# A nanobody against a bacterial DUF469 family protein

The binder covers a helix and a neighbouring strand of a bacterial DUF469 family protein, a surface that mixes charged, aliphatic and aromatic side chains. The structures here are computed, as is every gain or loss of binding, and none has been checked by experiment.

Target sequence: MKKRLRKKKHTGEYKEFGVSFAIKRNTKDKFDTFLDDFLEQAVEANNCYCGGGGKEEKFEGFIELGRLSSQPENALKRIIHWLGYRSDVEKYIFGEIVDAWYGPHDDIDL

Starting nanobody: DVQLQASGGGSVQAGGSLRLSCVASQNLFRNYVMGWYRQVPGSQRERVALILDDLTSYAGSVEGRFTISRDNAKNSIYLQMNNLKPEDSAVYYCRASGSEDYWGQGTQVTVSS

Structure prediction before any mutation:
Amino acid sequence: MKKRLRKKKHTGEYKEFGVSFAIKRNTKDKFDTFLDDFLEQAVEANNCYCGGGGKEEKFEGFIELGRLSSQPENALKRIIHWLGYRSDVEKYIFGEIVDAWYGPHDDIDL
Amino acid sequence: DVQLQASGGGSVQAGGSLRLSCVASQNLFRNYVMGWYRQVPGSQRERVALILDDLTSYAGSVEGRFTISRDNAKNSIYLQMNNLKPEDSAVYYCRASGSEDYWGQGTQVTVSS
């Protein structure tokens, strides 16, 4: 497969990785503040992107960790460490690192 | 069910050292952030040090004096506390946080001036 097509289809050296997650907070309050902090300090600060949904004490979704060259396992460890740092996070679970475009994208729950 | 056992507290003069140990009853180190917290009466527990694999972080008040480490073969984490100050006196707790949230029993650290 030629380089241009590999880039367009996100295969080969252009394969992108991601991980499903679920987070349980110990409070119903200040969900929007937590979400802003998580997106800015844990996700975007590590050059990742996140989609998902939640409210109050529950938040779940999928994080795009980037290509292999972005060291997705290291990015994930930094995000997990950030969650352990938060006083308003009770527990969390992460799935296996998978192909972000082609899956599998199984649901995970706490 | 995971149990965390903290030990190694005691009394020491200012400037001295102590090493705390925390043993988990099961291997939790994959995707669990482990660490040490401390509490003085009348205050909330404060974070002291965290570890996930080789990633560590410290409260500003202890950085440079305390070192957290782990021994996966022994399901243990440690806190080496050097150059202790009276302000470090507290009950120290270990914690393991991941898909569950586990806390150990405390161990008392008392630093005399």

Numbering is sequential along each chain and follows no antibody scheme. Each mutant is compared with the parent, the best design up to that point.

## Mutant 1

Changing Leu50 to Phe in CDR2 and Ser99 to Arg in CDR3 is predicted to diminish binding sharply. In the parent, Leu50 rests against target Tyr85, and Ser99 pairs backbone to backbone with target Tyr92. The mutant has no reliable pose, so neither change can be singled out.

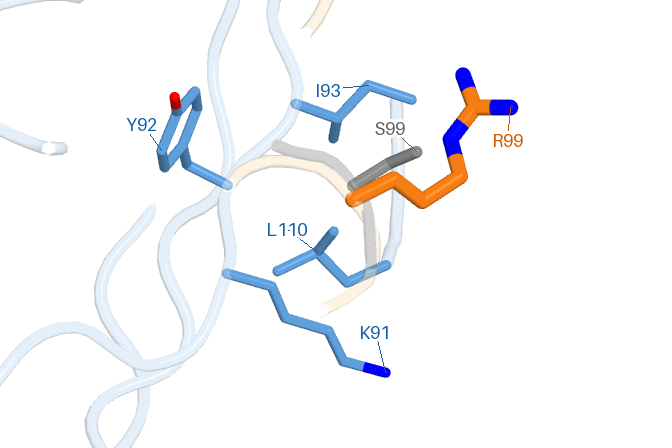
Ser99 to Arg, overlaid on the parent's pose near target Lys91, Tyr92 and Ile93, with the old side chain gray, the new one orange and target residues blue. In every panel, a dashed line is a polar contact in that particular model; the description keeps to bonds found in a majority of the models.

## Mutant 2

With Leu55 to Tyr in CDR2 and Ser97 to Asn in CDR3, the design badly underperforms in silico. Leu55 lies across Lys77, Arg78 and His81 of the target helix, while the Ser97 backbone hydrogen-bonds to target Tyr92. The mutant's placement is too uncertain to show what replaces these contacts.

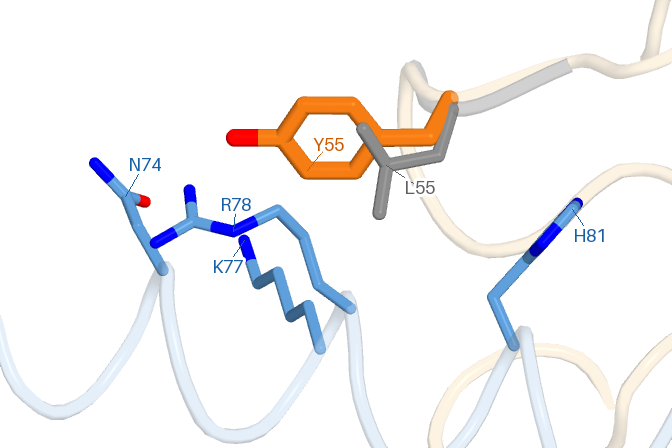
Leu55 to Tyr, overlaid on the parent's pose beside target Lys77, Arg78 and His81.

## Mutant 3

Ser99 to Glu and Asp101 to Asn, both in CDR3, are together predicted to boost binding. Glu99 keeps the backbone pairing with target Tyr92 and adds packing against Ile93, plausibly because its side chain is longer. Asn101, like the aspartate, only grazes target Glu90, though removing a negative charge there may ease repulsion. Either could be responsible, and both pass into the new parent.

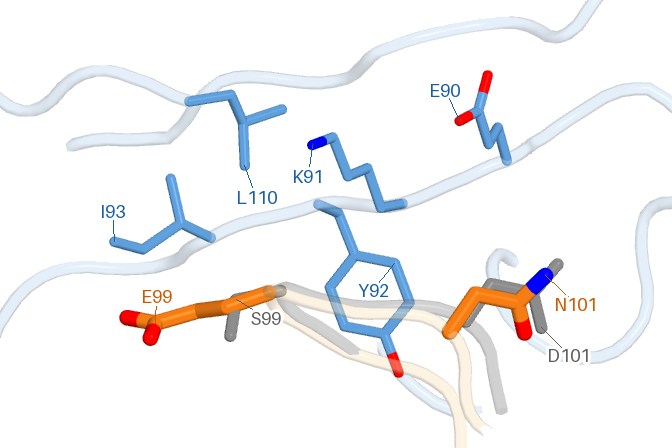
Ser99 to Glu and Asp101 to Asn, with target Glu90, Tyr92 and Ile93.

## Mutant 4

Leu55 to Ser, on its own, scores below the parent. Serine still touches target His81 and now hydrogen-bonds to it, but no longer reaches Lys77 or Arg78. The new bond apparently does not repay the lost packing.

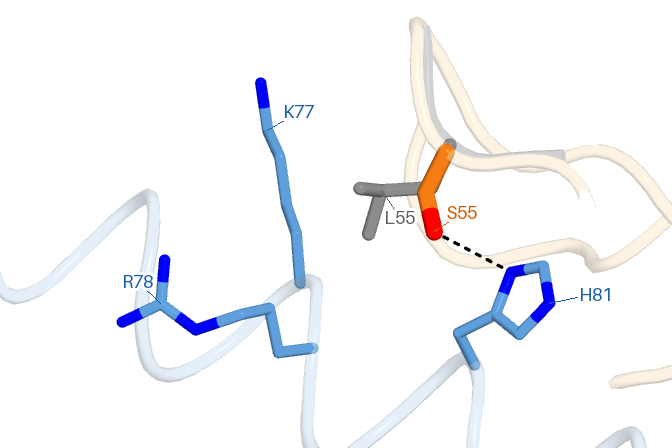
Leu55 to Ser, with target Lys77, Arg78 and His81.

## Mutant 5

For Leu50 to Lys with Ser57 to Gly, both in CDR2, the predicted effect is strongly negative. A charged side chain replaces the leucine against target Tyr85, and the serine hydroxyl that bonds to target His81 is gone. Either might be costly, but no trustworthy pose emerges to tell.

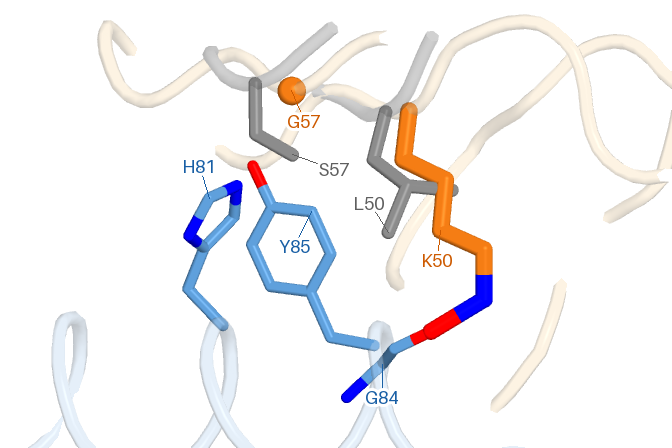
Leu50 to Lys and Ser57 to Gly, with target His81, Gly84 and Tyr85.

## Mutant 6

Asn31 to Tyr, in CDR1, outperforms the parent in silico. The asparagine only brushes target Ile80 and Tyr92. Tyrosine packs against Leu76, Ile80 and Phe94 and hydrogen-bonds to Glu73, while its backbone bonds to Tyr92. An aromatic ring seems well suited to this hydrophobic patch between the target's helix and strand, and Tyr31 is carried forward.

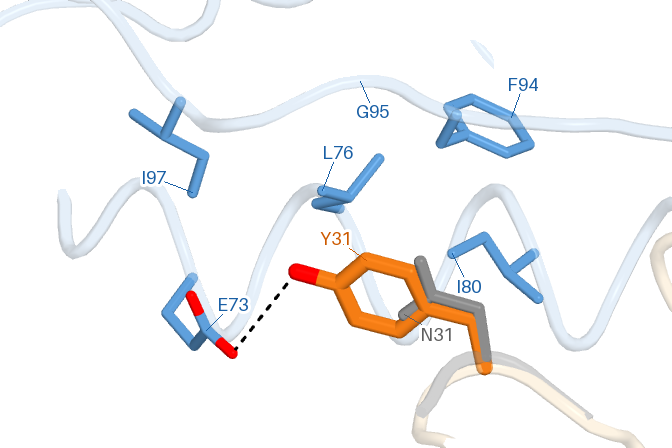
Asn31 to Tyr, with target Glu73, Leu76, Ile80 and Phe94.

## Mutant 7

Reverting Tyr31 to Asn while changing Ser57 to Asp is predicted to bind worse. Asn31 keeps target Ile80 and Tyr92 but gives up Glu73, Leu76 and Phe94. Asp57 trades the hydrogen bond to target His81 for contact with Tyr85, and the binder's framework Arg47 loses its bond to the Tyr85 backbone. A new salt bridge from binder Asp54 to target Lys77 evidently does not compensate.

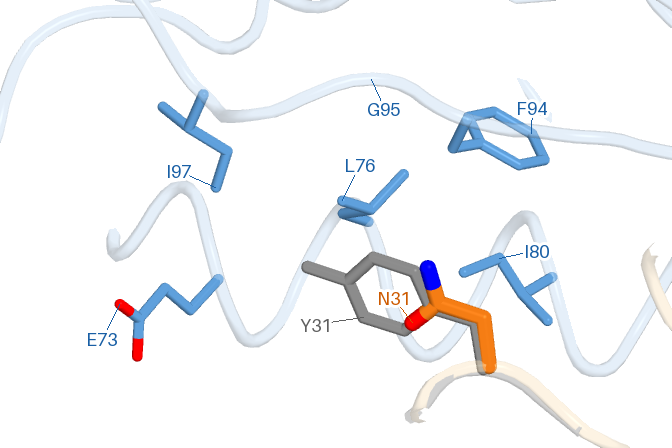
Tyr31 to Asn, with target Glu73, Leu76, Ile80 and Phe94.

## Mutant 8

Leu50 to Phe combined with Leu55 to Gln scores far below the parent. Phe50 still meets target Tyr85. Gln55 loses target Lys77 but keeps Arg78 and His81, adding a backbone hydrogen bond to the histidine, and binder Ser57 gains contacts with His81 and Tyr85. These contacts do not explain so large a drop.

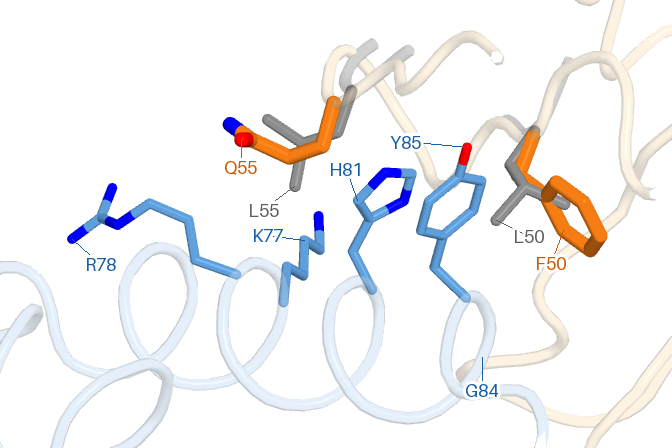
Leu55 to Gln and Leu50 to Phe, with target Lys77, Arg78, His81 and Tyr85.

## Mutant 9

Leu55 to Thr, together with Gly98 to Tyr in CDR3, is predicted to bind much worse. Threonine has less reach than leucine toward the target helix. Gly98 pairs its backbone with target Tyr92, where a bulky ring may not fit. Without a dependable pose, both explanations are conjecture.

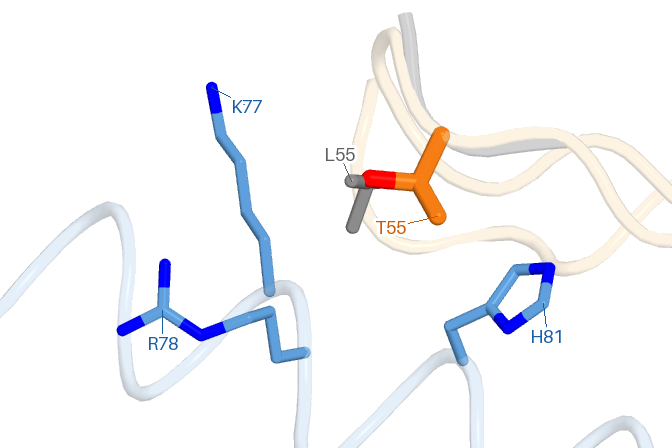
Leu55 to Thr, overlaid on the parent's pose beside target Lys77, Arg78 and His81.

## Mutant 10

Changing Leu52 to Arg and Asp53 to Ala in CDR2 has a strongly negative predicted effect. In the parent, Leu52 nestles against target Lys77, Ile80 and His81, and Asp53 forms a salt bridge with Lys77. The mutant cannot be placed with confidence, but removing an acid and adding a base beside that lysine is likely unfavorable.

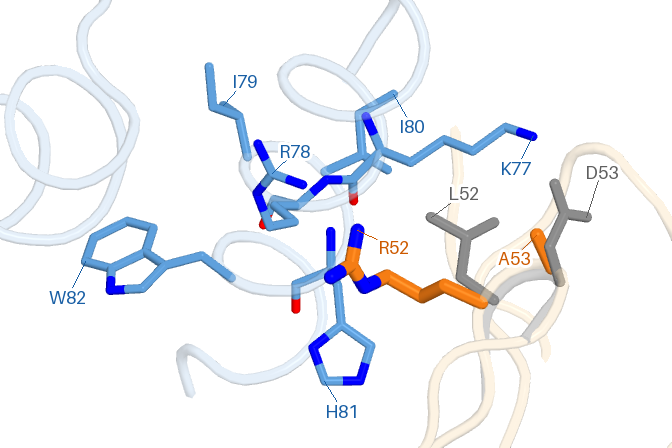
Leu52 to Arg and Asp53 to Ala, overlaid on the parent's pose near target Lys77, Ile80 and His81.

## Mutant 11

Ser57 to Asn with Gly98 to Arg underperforms by a wide margin in silico. The changes affect the hydrogen bond to target His81 and the glycine paired with target Tyr92, and the resulting pose is unresolved. Crowding at binder position 98 would fit both this mutant and mutant 9, though neither isolates it.

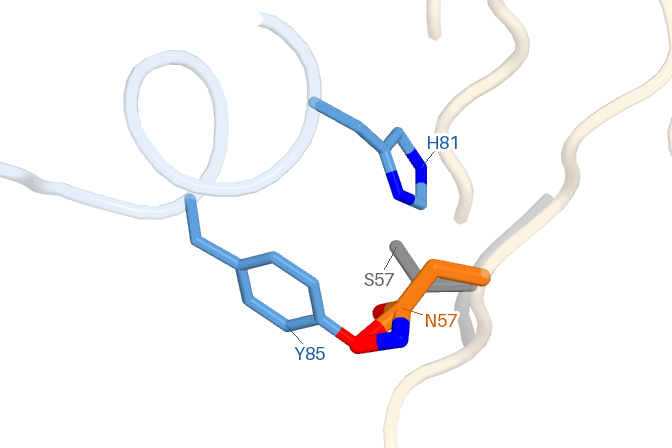
Ser57 to Asn, with target His81 and Tyr85.

## Mutant 12

Ser57 to Gly alone is predicted to diminish binding. The hydrogen bond to target His81 disappears. In exchange, the glycine backbone bonds to target Tyr85 and binder Leu50 picks up target Gly84. The serine hydroxyl appears to be worth more than these gains.

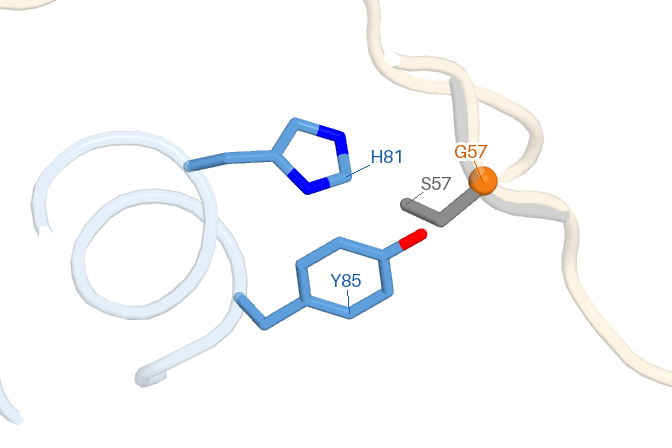
Ser57 to Gly, with target His81 and Tyr85.

## Mutant 13

Arg30 to Lys and Val33 to Gln, both in CDR1, score below the parent. Lys30 preserves the salt bridge to target Glu96. Valine packs on target Ile80 and Gly84, whereas glutamine lies against His81 and Gly84 and hydrogen-bonds to Ile80, His81 and Tyr92. Binder Ser57 gains target Tyr85, but binder Tyr31 loses target Phe94. Hydrophobic packing may matter more here than extra polar bonds.

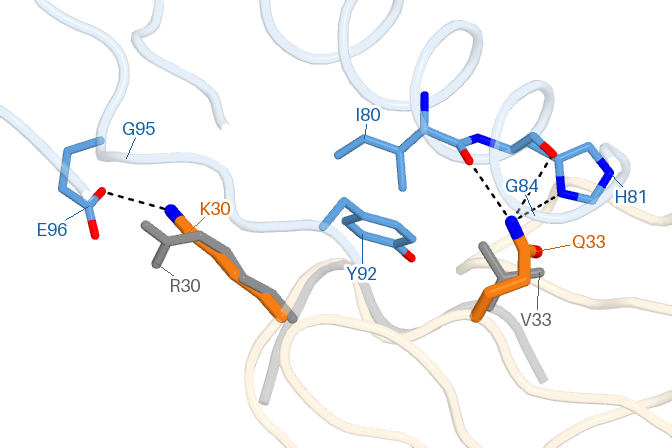
Val33 to Gln and Arg30 to Lys, with target Ile80, His81, Gly84 and Glu96.

## Mutant 14

The predicted effect of Leu55 to Asn with Ser97 to Gln is positive. Asn55 lets go of target Lys77 but retains Arg78 and His81. Gln97 keeps the backbone bond to target Tyr92, packs against that residue, and reaches the backbone of Val89 and Glu90 with its amide. Binder Val33 also gains a backbone bond to Tyr92. The new contacts suggest glutamine as the source, but it is not tested alone, and both changes join the parent.

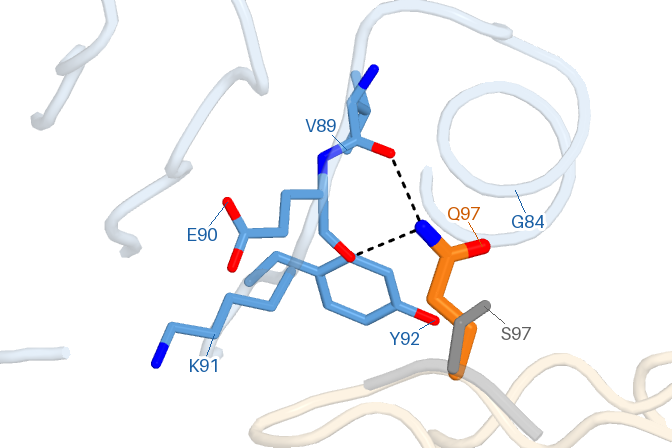
Ser97 to Gln, with target Val89, Glu90 and Tyr92.

## Mutant 15

Ser57 to Asp plus Gln97 to Asn is predicted to bind far worse. Asp57 again swaps target His81 for Tyr85. The shorter Asn97 still bonds to target Glu90 and Tyr92, but loses Val89 and the packing on Tyr92. The losses spread: binder Val33, Asn55 and Asn101 disengage from target Tyr92, Arg78 and Glu90 respectively, although binder Arg47 gains a bond to Tyr85. Glutamine's extra reach may matter, but the serine is lost too.

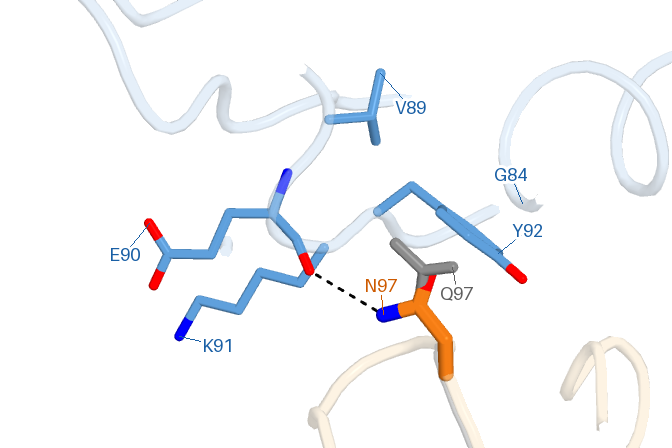
Gln97 to Asn, with target Val89, Glu90 and Tyr92.

## Mutant 16

With Leu52 to Trp and Asn55 to Gln, the design scores well below the parent and has no convincing pose. Both changes enlarge side chains that already touch the target helix around His81, so crowding is a possible cause.

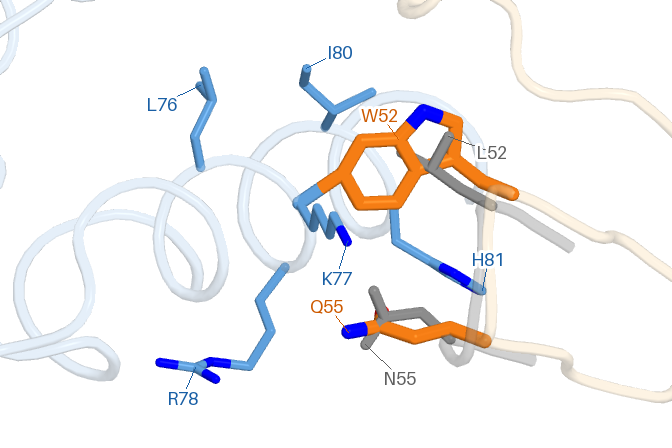
Leu52 to Trp and Asn55 to Gln, overlaid on the parent's pose near target Lys77, Arg78, Ile80 and His81.

## Mutant 17

Arg30 to Leu with Tyr31 to Gly underperforms in silico. In this parent Arg30 forms its salt bridge with target Glu73, and leucine finds no lasting partner. Gly31 retains the backbone bond to target Tyr92 but vacates Leu76, Ile80 and Phe94, while binder Asn55 loses target Arg78. The result is consistent with that hydrophobic patch needing cover.

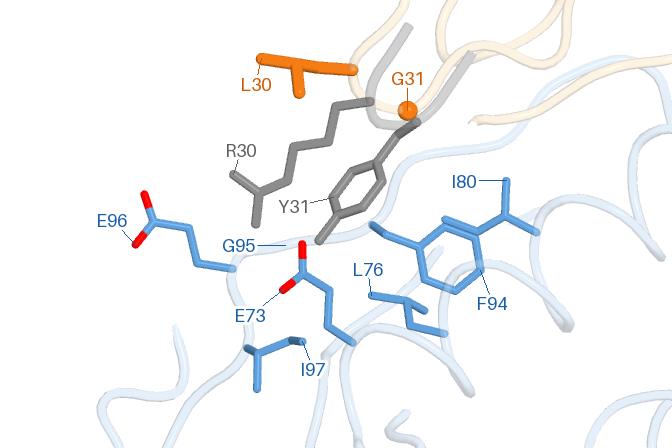
Tyr31 to Gly and Arg30 to Leu, with target Glu73, Leu76, Ile80 and Phe94.

## What the target wants from a binder

The best design is mutant 14, which carries Asn31 to Tyr, Leu55 to Asn, Ser97 to Gln, Ser99 to Glu and Asp101 to Asn. It is predicted to bind far better than the starting nanobody, with a confidently modelled interface.

Final nanobody: DVQLQASGGGSVQAGGSLRLSCVASQNLFRYYVMGWYRQVPGSQRERVALILDDNTSYAGSVEGRFTISRDNAKNSIYLQMNNLKPEDSAVYYCRAQGEENYWGQGTQVTVSS

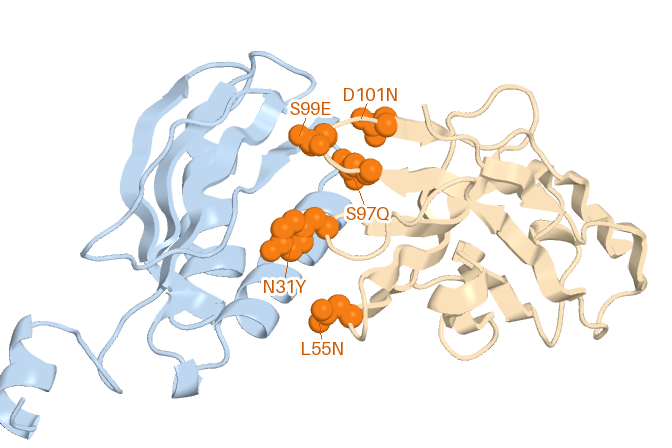
The whole final complex, with the target pale blue, the binder pale orange and side chains that differ from the start as orange spheres.

Between the target's helix and strand, the predictions favor tyrosine at binder position 31, covering Leu76, Ile80 and Phe94. This is the only gain traced to a single change. Beside it, the best design keeps a basic residue at 30 for target Glu73 or Glu96, and a compact valine at 33.

Along the helix, they favor leucines at binder positions 50 and 52, an acid at 53 facing target Lys77, and serine at 57 bonding to target His81, with framework Arg47 against target Tyr85. Position 55 accepts leucine or, alongside Gln97, asparagine, both of which reach target Arg78 and His81.

Along the strand, they favor CDR3 backbone pairing with target Tyr92 through Gly98 and Glu99. Binder Gln97 and Asn101 bond to the target backbone, and binder Glu100 forms a salt bridge with target Lys91.

The predictions argue against serine at binder position 55, glycine at 57 and loss of the ring at 31. Bulkier or positively charged side chains at 50, 52 and 98 also look risky, though they appear only in paired changes. Extra hydrogen bonds are no guarantee of a predicted gain, especially when they come at the expense of packing.